Engineer: The target is a bacterial glycoside hydrolase family 13 N-terminal domain-containing protein, possibly just one domain of it, and the binder is an antibody Fv.

Target: MSSNVTIGSSAPLGATVQPSGVNFSVYSKNVSLVELLLFDSEDDIKPARVIALDAQKNRTYHYWHVLVPGLEPGQLYGFRATGEFNPKQGLRGRRAAVRPG

Starting design: VH: QVQLVQSGAEVKKPGASVKVSCKASGYTFTGFSISWVRQAPGQGIEWMGWINAGDGDTNYAQKVQGRVTMTTDRSTSTAYMDLRSLRSDDTAVYYCARQKIRLPGDYSNGNGFGVWGQGTTVTVSS VL: DVVMTQSPLSLPVTLGQPASISCRSSQSLLNIYGYTNLNWFQQRPGQSPRRLIYKVSNRDSGVPDRFSGSGSGTDFTLKISRVEAEDVGFYYCMQATLEQYTFGGGTKVEIK

Structure prediction before any mutation:
Amino acid sequence: MSSNVTIGSSAPLGATVQPSGVNFSVYSKNVSLVELLLFDSEDDIKPARVIALDAQKNRTYHYWHVLVPGLEPGQLYGFRATGEFNPKQGLRGRRAAVRPG
Amino acid sequence: QVQLVQSGAEVKKPGASVKVSCKASGYTFTGFSISWVRQAPGQGIEWMGWINAGDGDTNYAQKVQGRVTMTTDRSTSTAYMDLRSLRSDDTAVYYCARQKIRLPGDYSNGNGFGVWGQGTTVTVSS
Amino acid sequence: DVVMTQSPLSLPVTLGQPASISCRSSQSLLNIYGYTNLNWFQQRPGQSPRRLIYKVSNRDSGVPDRFSGSGSGTDFTLKISRVEAEDVGFYYCMQATLEQYTFGGGTKVEIK
Repeated sequence: MSSNVTIGSSAPLGATVQPSGVNFSVYSKNVSLVELLLFDSEDDIKPARVIALDAQKNRTYHYWHVLVPGLEPGQLYGFRATGEFNPKQGLRGRRAAVRPG
Repeated sequence: QVQLVQSGAEVKKPGASVKVSCKASGYTFTGFSISWVRQAPGQGIEWMGWINAGDGDTNYAQKVQGRVTMTTDRSTSTAYMDLRSLRSDDTAVYYCARQKIRLPGDYSNGNGFGVWGQGTTVTVSS
Repeated sequence: DVVMTQSPLSLPVTLGQPASISCRSSQSLLNIYGYTNLNWFQQRPGQSPRRLIYKVSNRDSGVPDRFSGSGSGTDFTLKISRVEAEDVGFYYCMQATLEQYTFGGGTKVEIK
């Protein structure tokens, strides 16, 4: 990908519907990796899509962000964070659905 | 409904160019990529490349690299495939298909080619 | 480029009987994160291709449950548990794990 558009914005927090996709922003301090997890249904254990956020491009201060093109309201998502000296700490919050506008 | 509608049939001579259009409706055009494939008579399907409608980035198949240009017009939600220096073995039905835009770090994206255009017959003969 | 080899090229079947189509890649389609972008398409006579299966085994919306996909690495299979008359046509596998997408050569399914 060559577009700076998909870097997204650090604000507002959570999932924000935009013309061509959804902007995600989550606060996470003292972590080395944040992954955006996308699910097809509430019952799926394995995510349908995983997007690893880049610590230099997709982070402003402690806000991790990305704009994912082509997503619509109702998309199920979650976050997973990994600490610098710890194994993965599990999902960051429960799965959520992208709300309309 | 999500729909891709392609331009009509073309008859060309060897050495000419053809430009096939693919008009999208029912979704946000700039949120997806468009792939182009072709199918020669009685033959299988050959991928030609894709264009990211959001930023114009392209990836062309090696066999047509140098002869193909893919573009978009965001104001009309239309993708174009321009194939130059036509040969008789370019005779085929050309299809457009929608695919998801793959992001950096996006290693599990596999959902694409779920929506297809109706096809455009291009005949190259002397 | 990855070569996708389908077999058989022609598959005459009896209505109500199972059918199996093989797709073999020249290299593994498993990426380092454990995902495989292997897809199956149906093309009925005179029509555009229609996606049946994505990511090896996921049925597309509206696809009957008699279609199933399986496999890993280099070997993949599309199965039709009980062939119906409407299943006549060509079937193609396609990989999009690598940057150069490639289709298999196709399998013609017909009722004998």

Where does the antibody sit?

Analyst: Mainly along the target's strand from Ala48 to Ala52, and on a nonpolar patch formed by Thr6, Val68 and Pro69. CDR-H3 of the heavy chain (HC) makes most of the contacts, with some help from the light chain (LC). Numbering is sequential along each chain. All structures and binding effects here are computed, and none is measured.

Engineer: The first candidate changes HC aspartate 106 to phenylalanine and serine 108 to asparagine. What do those residues do?

Analyst: Asp106 forms a salt bridge with target Arg49 and rests against Ile51, while Ser108 hydrogen-bonds to the target's Val50 backbone. The candidate is expected to be a much weaker binder, with no reliable placement on the target. Phenylalanine cannot supply the charge pairing, a plausible cause, though the swaps are not separated.

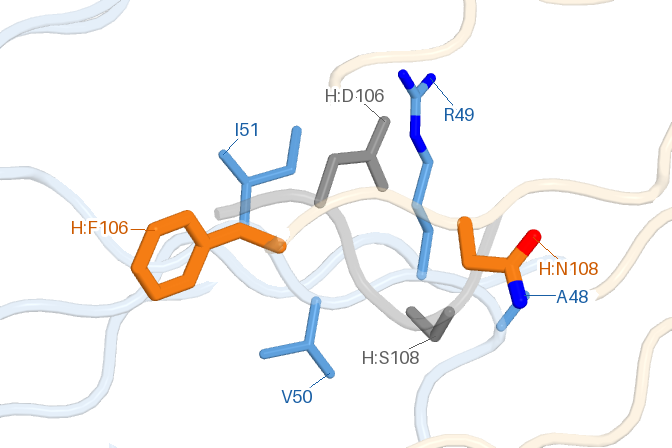
HC Phe106 and Asn108 are overlaid on the earlier pose near Arg49 and Val50, with old side chains gray, new ones orange and target residues blue. In every panel, a dashed line is a polar contact in that particular model; the discussion ignores those that don't recur across predictions.

Engineer: What about HC threonine 28 to tryptophan, aspartate 106 to isoleucine, serine 108 to isoleucine and asparagine 109 to glutamine?

Analyst: Besides the contacts of Asp106 and Ser108, this involves Thr28, which hydrogen-bonds to the target's Pro19 backbone and touches Ser20, and Asn109, which grazes Arg49. A much weaker binder is expected, and its position is uncertain. Giving up several polar contacts at once may be the trouble.

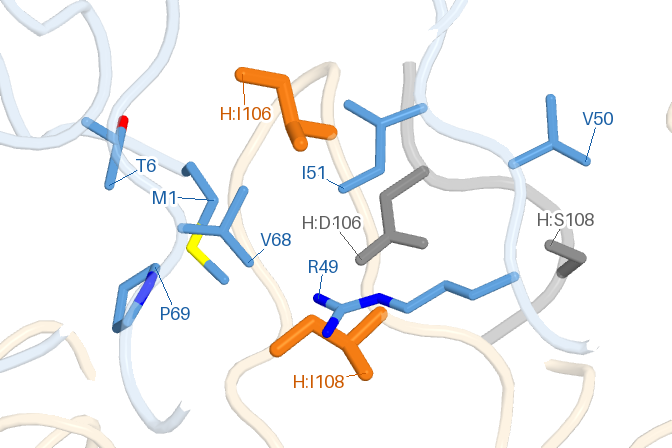
HC Ile106 and Ile108 are overlaid on the earlier pose beside target Arg49, Val50 and Ile51.

Engineer: Suppose we change HC leucine 103 to glycine, glycine 105 to asparagine and tyrosine 107 to isoleucine, plus LC lysine 55 to proline.

Analyst: Leu103 lies against target Met1, Thr6, Val68 and Pro69. Gly105 shares a backbone hydrogen bond with Ala52, Tyr107 leans on Val50, and Lys55 brushes Ala48. This is expected to be a far weaker binder, without a dependable pose. Glycine leaves no side chain to cover the nonpolar patch, which is one likely cost among the four swaps.

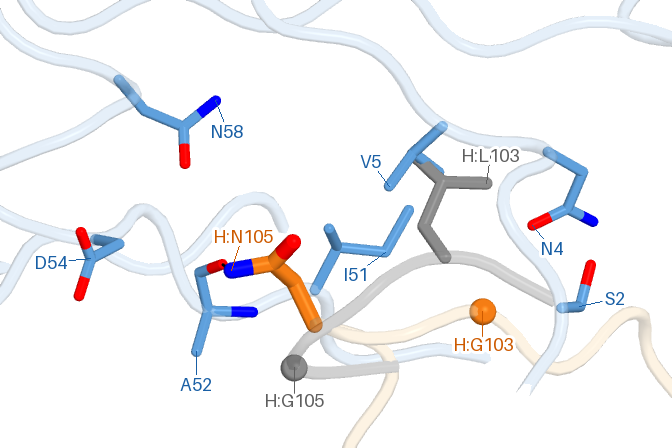
HC Gly103 and Asn105 are shown with target Val5, Ile51 and Ala52.

Engineer: And HC threonine 30 to serine, phenylalanine 32 to isoleucine and isoleucine 101 to valine, with LC tyrosine 35 to arginine?

Analyst: Thr30 just reaches target Ser20, and Phe32 rests on Gly70. Ile101 contacts Pro69 and hydrogen-bonds through its backbone to Arg49, while Tyr35 lies against Lys46. We expect a much weaker binder, with no clear docking position. Smaller side chains may loosen the packing, and arginine would bring positive charge near Lys46.

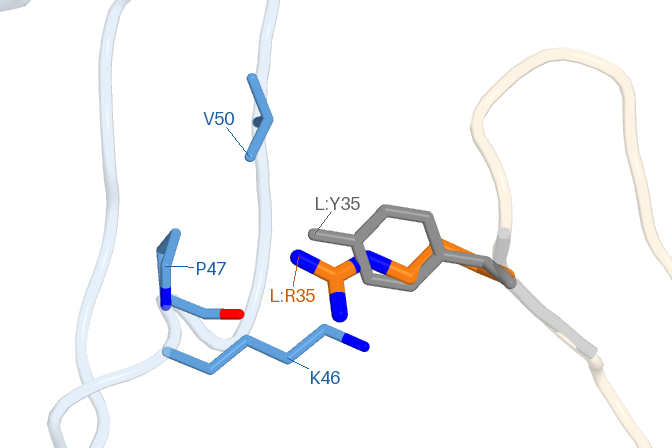
LC Arg35 is overlaid on the earlier pose near target Lys46, Pro47 and Val50.

Engineer: How about HC arginine 102 to proline with serine 108 to glycine?

Analyst: Arg102 only skims target Met1, and Ser108 has its bond to Val50. The pair is expected to make a much weaker binder, and no trustworthy pose emerges. Proline restricts the backbone and might distort the loop between Ile101 and Leu103, but this candidate cannot assign the blame.

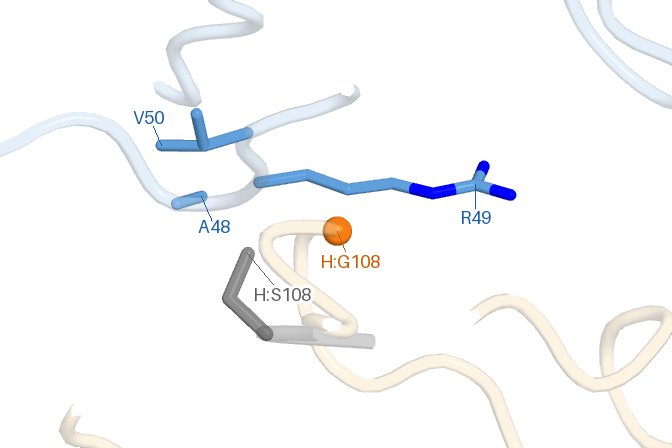
HC Gly108 is overlaid on the earlier pose beside target Ala48, Arg49 and Val50.

Engineer: Take HC isoleucine 101 to proline, glycine 105 to glutamine, tyrosine 107 to asparagine and asparagine 109 to aspartate.

Analyst: Ile101 and Gly105 make the backbone bonds to target Arg49 and Ala52, Tyr107 touches Val50, and Asn109 is at the edge of Arg49. The expectation is a far weaker binder that finds no settled position. Backbone bonds need precise geometry, and adding a proline while replacing a glycine could well disturb it.

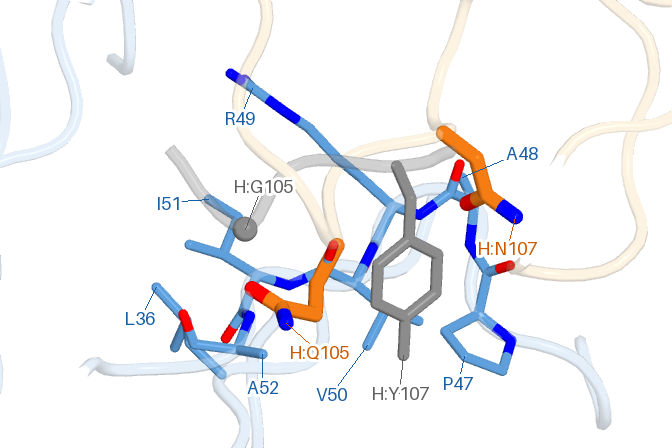
HC Gln105 and Asn107 are overlaid on the earlier pose along target Ala48 to Ala52.

Engineer: What happens with HC arginine 102 to isoleucine and asparagine 109 to glycine?

Analyst: The old residues have only glancing contacts, with target Met1 and Arg49 respectively. This candidate is expected to be a stronger binder and becomes the best design so far, so both swaps carry forward. Neither new residue holds a steady contact, but HC Tyr107 gains packing against target Glu35 and Ala52. The benefit may be indirect, through a loop that settles better along the strand.

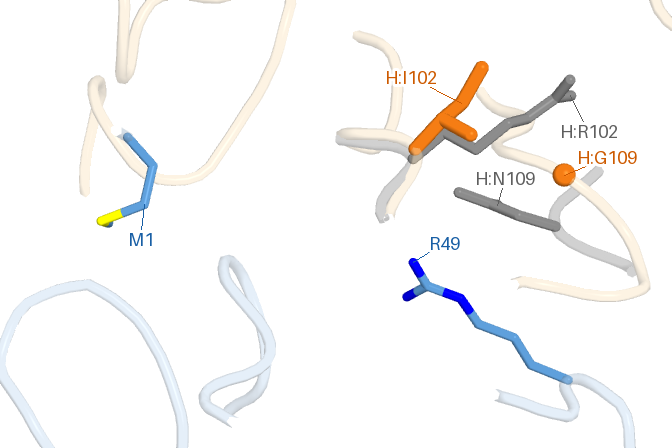
HC Ile102 and Gly109 are shown with target Met1 and Arg49.

Engineer: On that background, what of HC glycine 54 to histidine and leucine 103 to tyrosine?

Analyst: Gly54, in CDR-H2, has no lasting contact, while Leu103 covers target Thr6, Val68 and Pro69. It is expected to be a much weaker binder, lacking a reliable pose. Tyrosine may be too bulky or polar for that patch, although histidine could also upset its own loop.

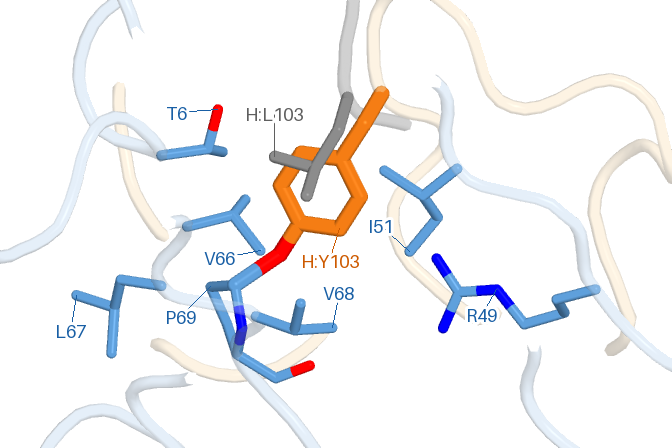
HC Tyr103 is shown near target Thr6, Val68 and Pro69.

Engineer: Consider HC asparagine 52 to glycine and aspartate 57 to lysine.

Analyst: Neither CDR-H2 residue touches the target consistently. A weaker binder is expected. The replacements make no steady contact either, and HC Asp106 loses its packing against target Ile51. The contacts don't explain how that effect travels.

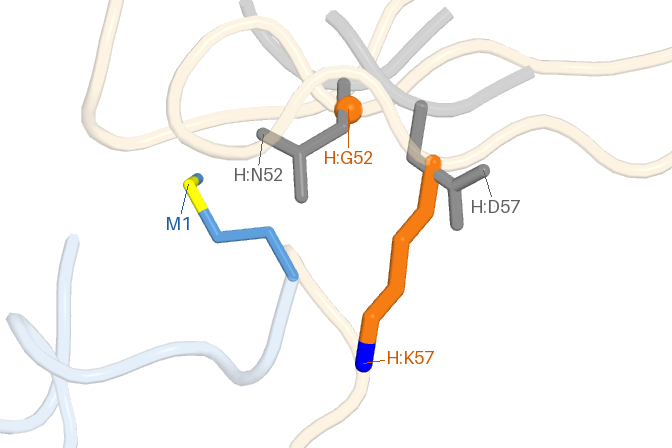
HC Gly52 and Lys57 are shown with target Met1.

Engineer: What if HC aspartate 55 to arginine accompanies aspartate 106 to isoleucine?

Analyst: Asp55 rests on target Met1. Asp106 lies against Arg49 and Ile51 and still makes its salt bridge. This one is expected to be a much weaker binder, with its placement unresolved. Both swaps remove negative charge, and the missing partner for Arg49 is again a reasonable suspect.

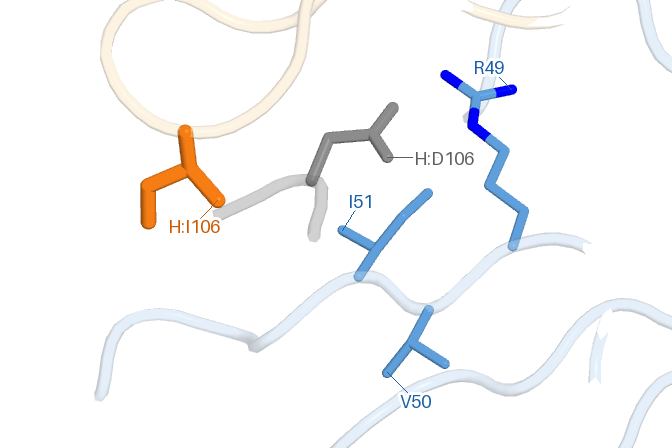
HC Ile106 is overlaid on the earlier pose beside target Arg49, Val50 and Ile51.

Engineer: And HC aspartate 106 to glutamate with tyrosine 107 to glutamate?

Analyst: Asp106 pairs with target Arg49. Tyr107 now hydrogen-bonds to Glu35, contacts Glu35, Val50 and Ala52, and shares a backbone bond with Val50. We expect a far weaker binder, and the pose is unreliable. Glu106 keeps the charge but may reach too far, while Glu107 would replace an aromatic ring with an acid near the target's own Glu35. Either could be responsible.

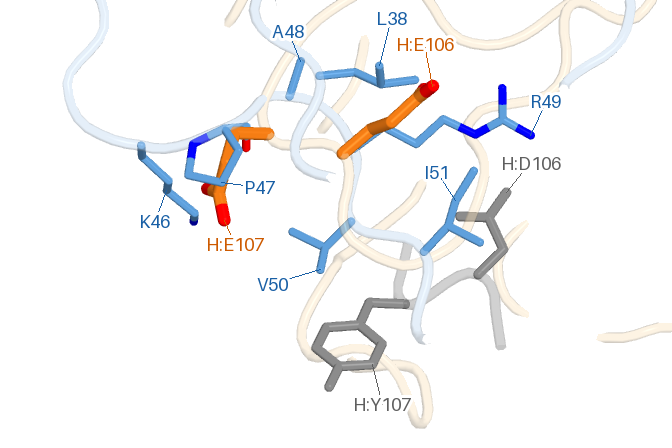
HC Glu106 and Glu107 are overlaid on the earlier pose near target Ala48, Arg49 and Val50.

Engineer: Another candidate has HC threonine 28 to isoleucine, isoleucine 101 to glutamine and glycine 105 to isoleucine, plus LC tyrosine 54 to serine.

Analyst: Thr28 meets target Pro19 and Ser20, Ile101 meets Arg49 and Pro69, and Gly105 bonds to Ala52. Tyr54, in the framework, grazes Asp40. The result is expected to be a much weaker binder with no convincing pose. A branched side chain at 105 may obstruct the close backbone approach, and glutamine probably suits Pro69 less well.

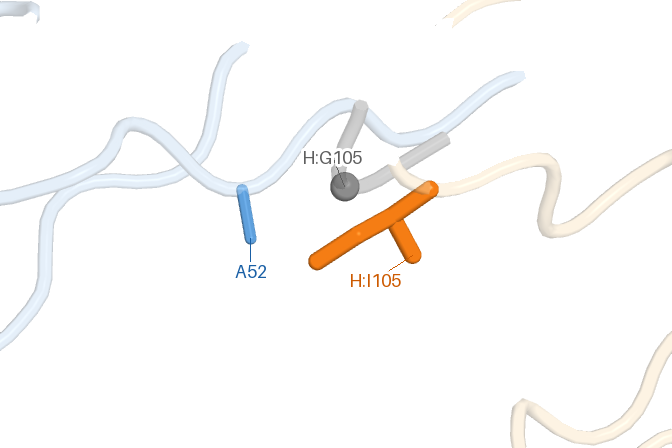
HC Ile105 is overlaid on the earlier pose next to target Ala52.

Engineer: What about HC aspartate 55 to asparagine, serine 108 to glycine and glycine 114 to glutamate, plus LC tyrosine 35 to phenylalanine?

Analyst: Asp55 touches target Met1, Ser108 by now only brushes Ala48 to Val50, and Gly114 has no steady contact. Tyr35 lies on Lys46 and Val50. A stronger binder is expected, making this the best design so far, with all four swaps kept.

Phe35 lies across target Pro47, Ala48, Arg49 and Val50, and LC Tyr33 gains a hydrogen bond to Glu35 and packing on Glu35 and Val50. Meanwhile HC Tyr107 gives up Glu35, and HC Asp106 loses packing on Arg49 but keeps the salt bridge. Gly108 skims Ala48 and Arg49, and Asn55 and Glu114 make no steady contact. Dropping the hydroxyl may let the ring sit more snugly, though no swap is isolated. Glycine 108 is tolerated here, which casts more suspicion on the earlier proline 102.

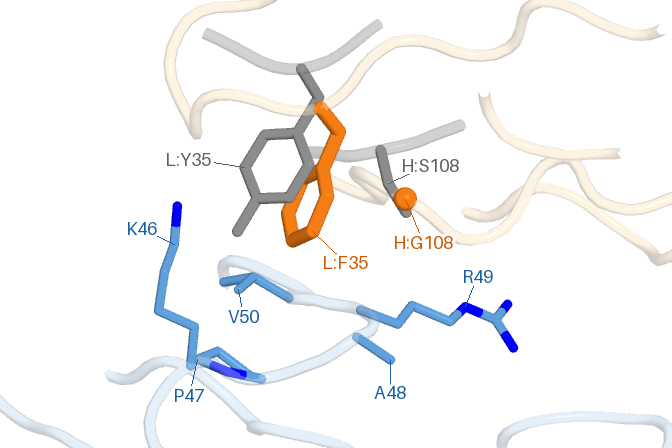
LC Phe35 and HC Gly108 are shown along target Lys46 to Val50.

Engineer: From there, take HC leucine 103 to phenylalanine, tyrosine 107 to tryptophan and glycine 108 to glutamate, with LC tyrosine 33 to glutamate.

Analyst: Leu103 covers the nonpolar patch, Tyr107 has its backbone bond to target Val50, Gly108 skims Ala48 and Arg49, and Tyr33 holds Glu35 and Val50. This is expected to be a much weaker binder, with no dependable placement. Glutamate at LC 33 could repel target Glu35, and the larger HC side chains may crowd the interface.

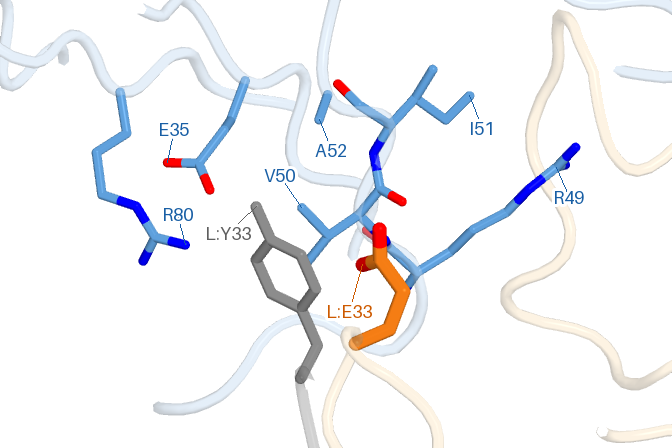
LC Glu33 is overlaid on the earlier pose near target Glu35, Val50 and Arg80.

Engineer: And HC leucine 103 to isoleucine with glycine 112 to isoleucine?

Analyst: Leu103 contacts target Thr6, Val68 and Pro69, and Gly112 has no regular partner. The candidate is expected to be a weaker binder. Ile103 keeps Thr6 and Pro69 but trades Val68 for Ile51, Ile112 makes no steady contact, and HC Lys100 comes close to the like-charged target Arg49. Leucine's shape may fit better, or losing the glycine may shift the loop.

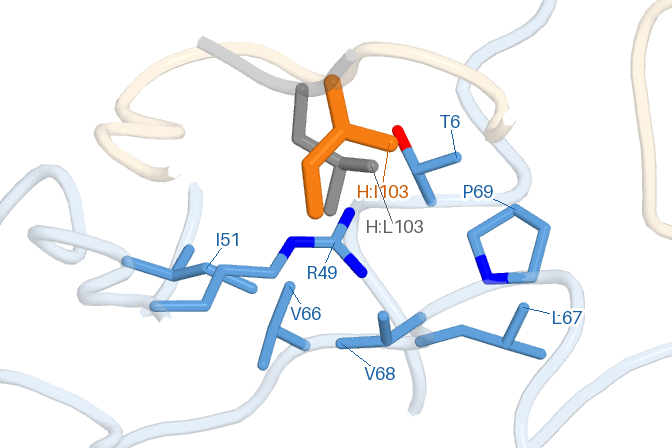
HC Ile103 is shown among target Thr6, Ile51, Val68 and Pro69.

Engineer: Which design comes out best overall?

Analyst: The one with HC Asn55, Ile102, Gly108, Gly109 and Glu114, and LC Phe35. It is expected to be a much stronger binder than the start, with moderate confidence in its predicted interface.

Final design: VH: QVQLVQSGAEVKKPGASVKVSCKASGYTFTGFSISWVRQAPGQGIEWMGWINAGNGDTNYAQKVQGRVTMTTDRSTSTAYMDLRSLRSDDTAVYYCARQKIILPGDYGGGNGFEVWGQGTTVTVSS VL: DVVMTQSPLSLPVTLGQPASISCRSSQSLLNIYGFTNLNWFQQRPGQSPRRLIYKVSNRDSGVPDRFSGSGSGTDFTLKISRVEAEDVGFYYCMQATLEQYTFGGGTKVEIK

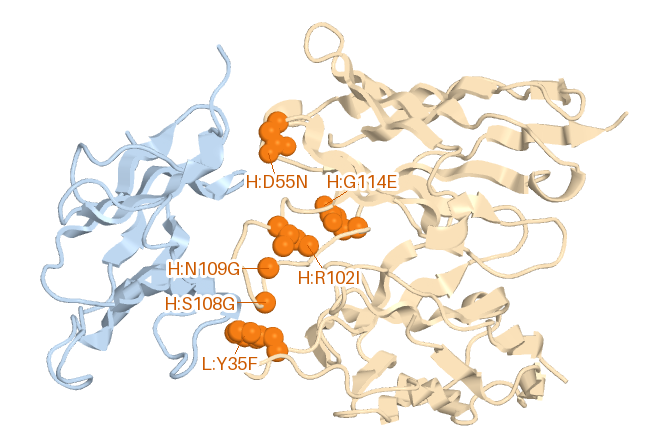
The whole final complex shows the target in pale blue, the binder in pale orange and the changed side chains as orange spheres.

Engineer: So what does this target want from a binder?

Analyst: The predictions favor a loop that matches its strand, with backbone hydrogen bonds from HC Ile101 to target Arg49, HC Gly105 to Ala52 and HC Tyr107 to Val50. They favor a short acid at HC 106 for Arg49 and leucine at HC 103 for Thr6, Val68 and Pro69. On the LC, Phe35 supplies a nonpolar ring over Pro47 to Val50, Tyr33 offers a hydrogen bond to Glu35, and Lys55 bonds to the Ala48 backbone. HC Thr28 and Phe32 cover Ser20 and Gly70 at the rim.

They disfavor replacing HC Gly105 or Asp106, changing the size or branching at HC 103, putting proline at HC 101 or 102, and placing acids near target Glu35 or bases near Lys46 and Arg49. Every candidate combines swaps, so these preferences for individual positions remain inferences.